# Fitting a helical minibinder to a DUF6457 domain

The site on this DUF6457 domain-containing protein from Actinomycetes is a mostly nonpolar stretch of helices and loop, with a few charged side chains around it. A binder has to cover that uneven, oily surface without stranding polar groups away from water.

Target sequence: MASRPPVTLQEEWETVLRPWLERVAEHLEVSGVELDVDRVHLMTGVVADGVQRSMAPISAFLVGAAVARGASLEEACTAVEAVTRERAPV

Starting minibinder, 92 residues: SKTFLEELAEVFDDAFDEADKTDNLDFIDDLVNRGLDTLDKHANGNERIKRTPFAFMVVAAVDILSDIMKDAGITDADIAQKFLDAIAKRKQ

A model of the two together, with the target as the first chain:
Amino acid sequence: MASRPPVTLQEEWETVLRPWLERVAEHLEVSGVELDVDRVHLMTGVVADGVQRSMAPISAFLVGAAVARGASLEEACTAVEAVTRERAPV
Amino acid sequence: SKTFLEELAEVFDDAFDEADKTDNLDFIDDLVNRGLDTLDKHANGNERIKRTPFAFMVVAAVDILSDIMKDAGITDADIAQKFLDAIAKRKQ
């Protein structure tokens, strides 16, 4: 899942993807919410590998809900990763 | 009856299964509409709070779909643009 460079290091980040994310945030009326795309993709990659790919967007929903209630993005993503890794010890 | 998260997971399961079978992005319209319908169905007047989680889901879906569809020559940017177009149409 995470075989590509982080999205913010790709050439298209400044010209395509960051403007796109800002436009999506405007349309959804969530402007001003900190959404670190690379951090989220790291977490959803762990979920896709450790659970299944269709659960990765669901994990992103849960993290987004936590962030909307004032939780730290880093702490929420770390919690999801920890739970996911408990399913596949060693 | 299905819970909110079960309905939402089904929406993405269906979309990812369709992505395996196709070389175009038409299914993303259905994904966005069903996803937002699911949010609206379970809203209790708190739709703004649920919109942040949906934005996070879109970010995740773009990444997964690009992996599924890269052999079709479809890029992150192609998928991202289709999501934006579908979301914008929905708000009209």
């Amino acid at each position: 899942m995470a075989s590509r460079p982080p999205v913010t290091l790709q050439e298209e980040w400044e010209t395509v993807l960051r403007p796109w994310l800002e436009r999506v945030a405007e349309h959804l009326e969530v402007s001003g919410v900190e959404l670190d795309v690379d951090r989220v993709h790291l977490m959803t990659g762990v979920v896709a590998d450790g659970v299944q790919r269709s659960m990765a967007p669901i994990s992103a929903f849960l993290v987004g809900a936590a962030v909307a209630r004032g939780a730290s993005l880093e702490e929420a993503c770390t919690a999801v990763e920890a739970v996911t890794r408990e399913r596949a010890p060693v | 009856s299905k819970t909110f998260l079960e309905e939402l997971a089904e929406v993405f399961d269906d979309a990812f299964d369709e992505a395996d079978k196709t070389d175009n992005l038409d299914f993303i319209d259905d994904l966005v509409n069903r996803g937002l319908d699911t949010l609206d169905k379970h809203a209790n007047g708190n739709e703004r709070i649920k919109r942040t989680p949906f934005a996070f889901m879109v970010v995740a879906a773009v990444d997964i779909l690009s992996d599924i569809m890269k052999d079709a020559g479809i890029t992150d940017a192609d998928i991202a643009q289709k999501f934006l177009d579908a979301i914008a149409k929905r708000k009209q």

The structures and binding outcomes described here are all computed, and none has been measured.

The binder's third helix runs through the middle of the site. Its first helix covers the target's P57, I58 and F61 and forms salt bridges with target R53, while its fourth lies along the target's W20, V24 and L28. Each step makes one or two swaps in the binder and is compared with the baseline, the best design so far.

## The third helix and the surface around target F61

Step 1 is A55→L in the third helix, and predicted binding is stronger. The alanine only grazes the target's L28, V30 and L35, whereas leucine settles against them and also reaches V24 and A25. The likely gain is that a larger nonpolar side chain fills a hollow that a methyl group leaves mostly empty. L55 joins the baseline.

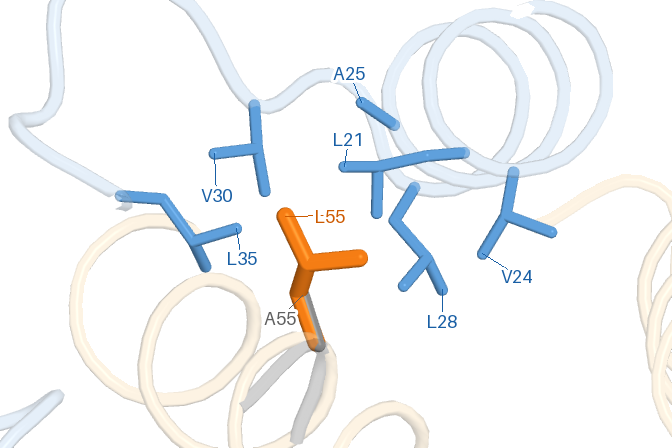
A55→L, with the old side chain in gray, the new one in orange, and target L21, V24, A25, L28, V30 and L35 in blue. Dashes in these pictures mark polar contacts in a single prediction; the text follows the consensus of the predictions, so the two can differ.

Step 2, L5→W in the first helix, leaves predicted binding about the same. Leucine rests on the target's F61, and tryptophan spreads onto I58 and L62 as well. The wider coverage brings no evident benefit, so leucine stays.

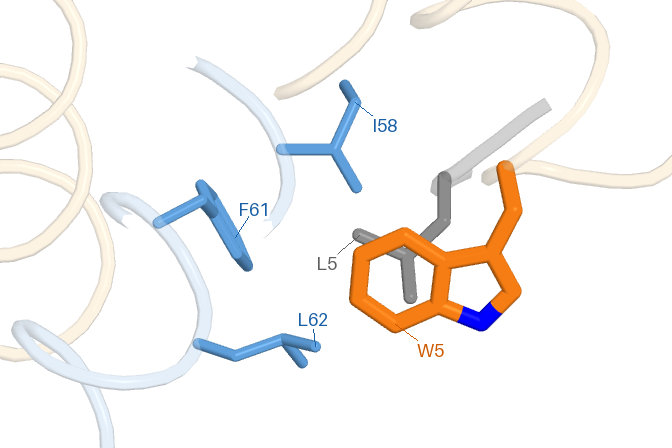
L5→W beside target I58, F61 and L62.

Step 3 combines L39→R in the second helix with P53→D in the third, and predicted binding is weaker. Arginine gives up the leucine's contact with target F61. Aspartate keeps the proline's contacts with target F61 and A65 but loses G64. Nearby, binder T52 comes away from target V33 and A68, and binder L55 from target L28. Both swaps put charge beside nonpolar surface, where shedding water is probably costly, but their effects cannot be separated. Neither is kept.

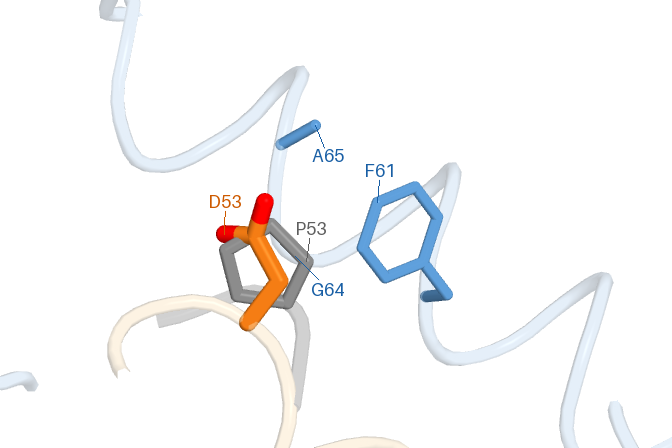
P53→D beside target F61, G64 and A65.

Step 4 makes R51→K in the third helix, with no appreciable change in predicted binding. Both side chains lie against target L28, but lysine lacks the arginine's salt bridge to target E29, and binder T52 loses touch with target V33. That bridge seems to contribute little. The baseline keeps arginine.

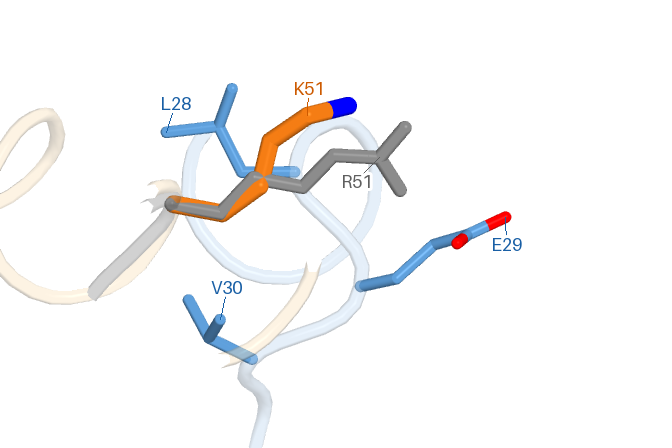
R51→K near target L28, E29 and V30.

With step 5, P53→G in the third helix, binding is predicted to be stronger. Proline presses on the target's F61, G64 and A65, which glycine only brushes. New contacts appear elsewhere, as binder I49 meets target A65 and A68 and binder L5 meets target L62. Removing the ring may let the surrounding surfaces seat better, something the larger, charged aspartate might not allow. G53 is carried forward.

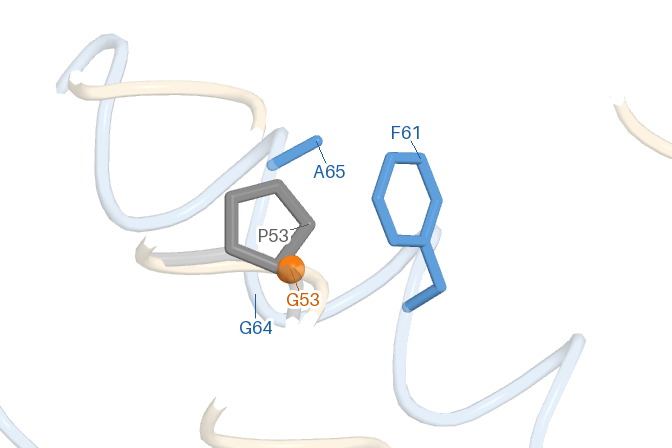
P53→G facing target F61, G64 and A65.

## The edge near target R4 and the fourth helix

Step 6 is D67→L, late in the third helix, and predicted binding holds level. Aspartate forms a salt bridge with target R4, while leucine hardly reaches that arginine. An ion pair at the edge competes with water, which may explain why its loss costs so little. D67 remains.

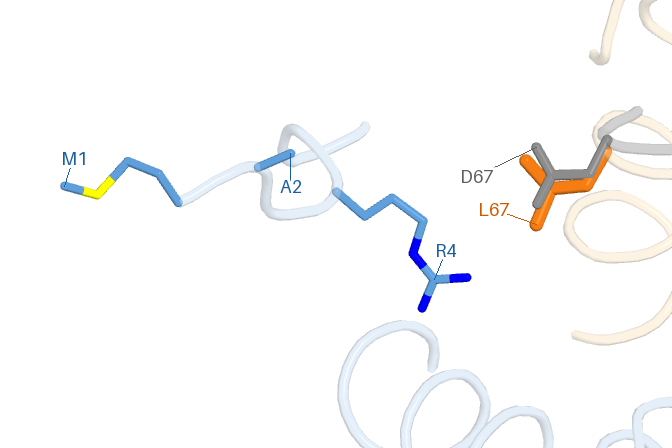
D67→L near target M1, A2 and R4.

Step 7, A80→G in the fourth helix, makes no clear difference to predicted binding. The backbone hydrogen bond to target W20 survives, although the methyl group's contact with that residue is gone. Binder D76 picks up target L17, and binder L5 loses target L62. These changes may offset one another, and alanine is retained.

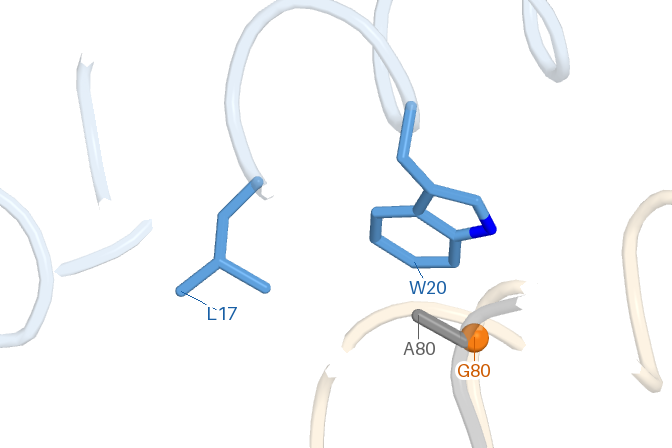
A80→G beside target L17 and W20.

After step 8, S66→Q in the third helix, predicted binding is much as before. Serine hydrogen-bonds to target R4, which the longer glutamine only skims. Binder I64 gains a contact with target A56, while binder L39 loses its contact with target F61. The swap is set aside.

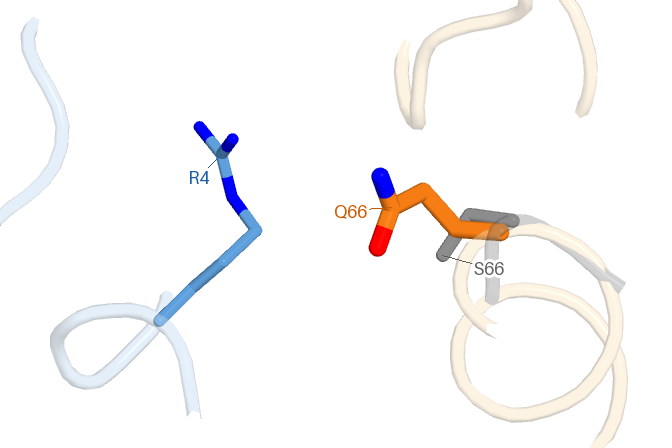
S66→Q beside target R4.

Step 9 makes Q92→G at the binder's C-terminus, and predicted binding is essentially unchanged. Neither residue has a lasting contact with the target, so there is presumably little to gain or lose. Glutamine stays.

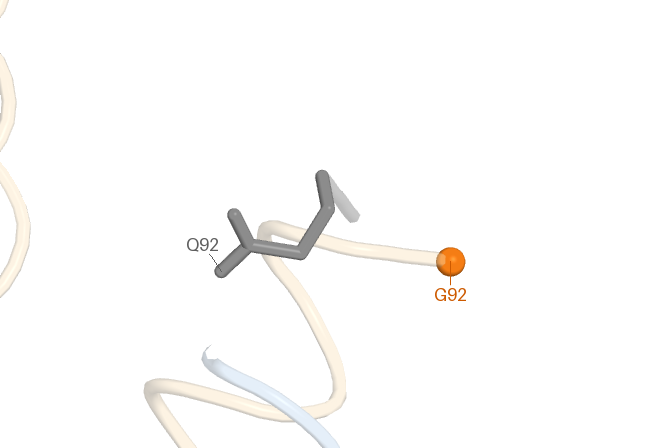
Q92→G, with the old binder laid onto the new pose and no target residue close enough to draw.

Step 10 is S66→D, which leaves predicted binding where it was. An acid might seem a natural partner for target R4, but the aspartate loses the serine's hydrogen bond and finds no stable contact in its place. Opposite charges in the same neighborhood do not necessarily pair. The baseline keeps serine.

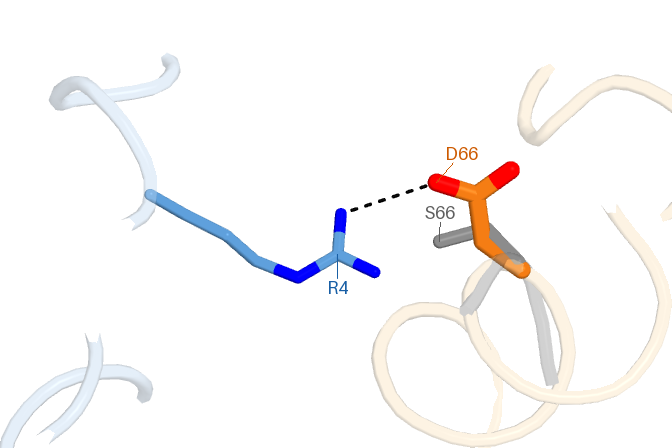
S66→D near target R4.

## The center of the third helix and its flanks

Step 11 pairs F56→W in the third helix with Q81→N in the fourth, and predicted binding weakens. Phenylalanine sits among the target's L35, V40, A60, V63, G64 and L73, and tryptophan keeps these neighbors and adds V67. Binder position 81 is only just in touch with target W20, before and after. Binder R48 also gains a hydrogen bond to the backbone of target E29 and a contact with V30, and binder L55 reaches target L21.

These contacts do not explain the decline. The bigger ring may strain an already filled pocket, but neither swap is tested alone. Both are dropped.

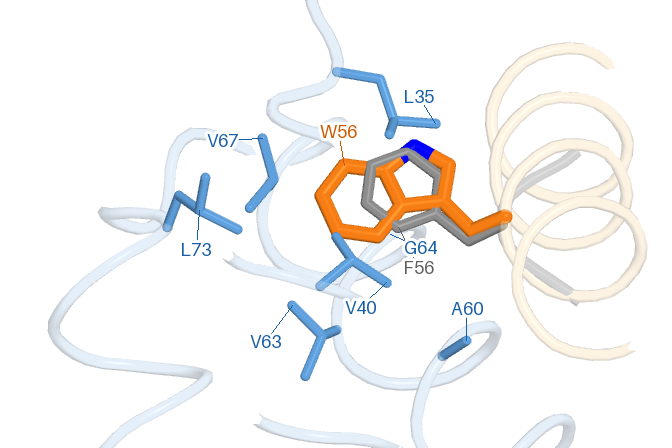
F56→W among target L35, V40, A60, V63, G64, V67 and L73.

Step 12 pairs M57→A in the third helix with K91→M in the fourth, and predicted binding strengthens. Alanine touches target P57 and F61, as methionine does. Binder K91, which meets target H27 and E29 in the starting design, has no settled partner in this baseline, and its replacement lies against target L28. Binder I64 also shifts from target P57 to R53.

The smaller residue at 57 may ease the fit, and the methionine at 91 may bury more nonpolar surface. Either or both could be responsible, and they enter the baseline together.

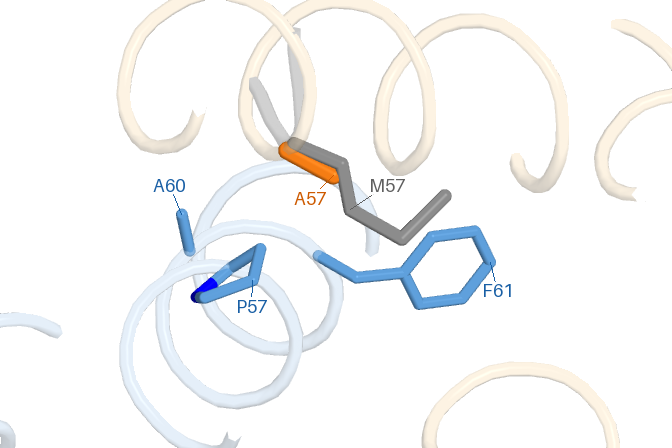
M57→A facing target P57, A60 and F61.

Step 13 makes R51→K and V59→L, both in the third helix, and predicted binding stays about level. This time lysine keeps both the contact with target L28 and the salt bridge to E29. Leucine retains the valine's contacts with target V37 and H41 and adds L35 and V40, but loses W20 and the backbone hydrogen bond to H41. It looks like an even trade, and neither swap is adopted.

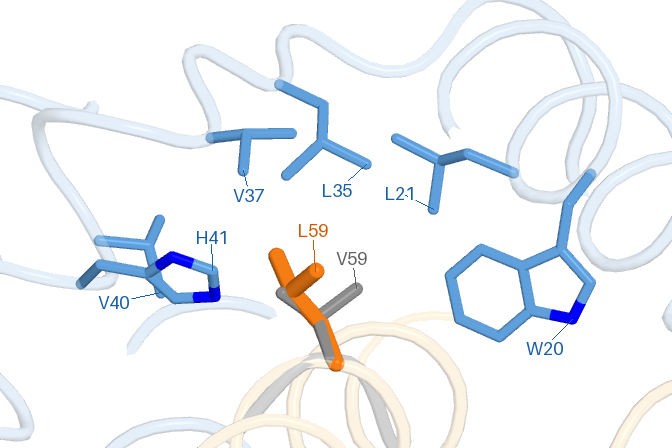
V59→L among target W20, L21, L35, V37, V40 and H41.

Step 14, K50→E in the third helix, has no clear effect on predicted binding. Either side chain makes only glancing contact with target F61, so the sign of this charge appears to matter little. Lysine remains.

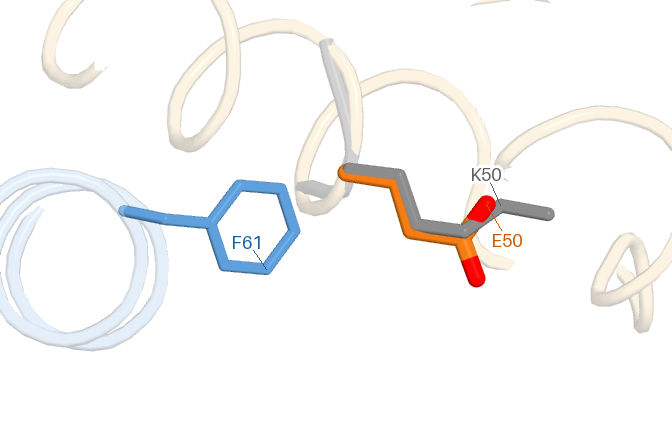
K50→E near target F61.

In step 15, V62→Y in the third helix, predicted binding is comparable to the baseline's. Tyrosine keeps the valine's contact with target W20 and extends to L17, and binder F56 gains a contact with target L73. As at binder position 5, a larger ring touches more without an apparent advantage, so valine stays.

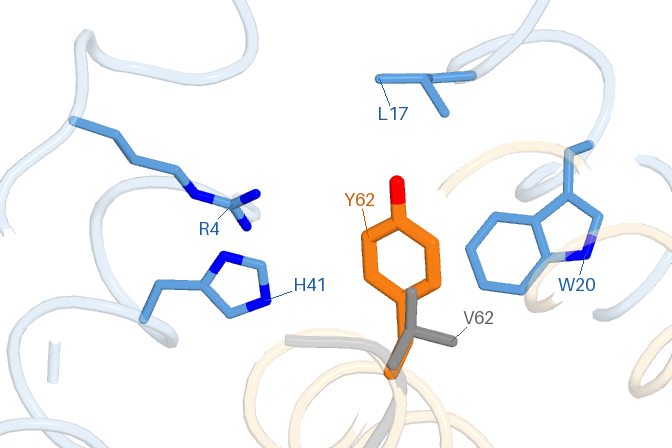
V62→Y beside target R4, L17, W20 and H41.

Step 16 makes S66→Q on the current baseline, and predicted binding again scarcely moves. Now serine only skims target R4 and glutamine makes the hydrogen bond, the reverse of step 8. A bond that comes and goes without changing the outcome is probably a minor one. Serine is kept.

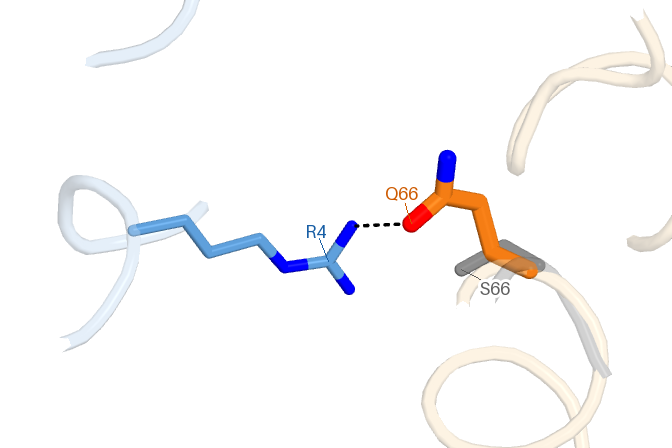
S66→Q with target R4.

## The whole interface

The best design in the series is the one from step 12, carrying P53→G, A55→L, M57→A and K91→M. Its predicted binding is far stronger than that of the starting design, and its interface is modelled with confidence.

Final sequence: SKTFLEELAEVFDDAFDEADKTDNLDFIDDLVNRGLDTLDKHANGNERIKRTGFLFAVVAAVDILSDIMKDAGITDADIAQKFLDAIAKRMQ

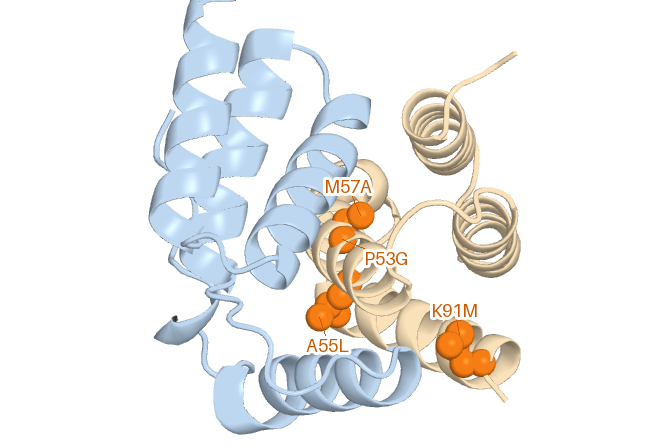
The final complex, with the target in pale blue, the binder in pale orange, and the side chains that differ from the start as orange spheres.

The predictions favor a nonpolar third helix whose side chains match the target's relief. The clearest preferences are leucine at binder position 55, filling the hollow by target V24, A25, L28 and L35, and glycine at position 53, opposite target G64 and A65. Alanine at binder 57 and methionine at 91 are favored as a pair, and binder F56 occupies the pocket by target L35, V40 and V63.

Around that center, the modelled interface relies on nonpolar residues, with binder F4, L8 and L39 on target F61 and binder V58, V59, V62, A80 and L84 on target W20. Acids meet the target's arginines, with binder D17 and D20 at R53 and binder D63 and D67 at R4. Of these acids only D67 is varied, and it appears dispensable.

The predictions disfavor charges at binder positions 39 and 53 together, and tryptophan at 56 combined with asparagine at 81. They show no reward for larger rings at 5 or 62, or for the swaps tried at the polar positions 50, 51, 66 and 67. What they favor on this target is a close nonpolar fit, which can call for a smaller side chain as well as a larger one.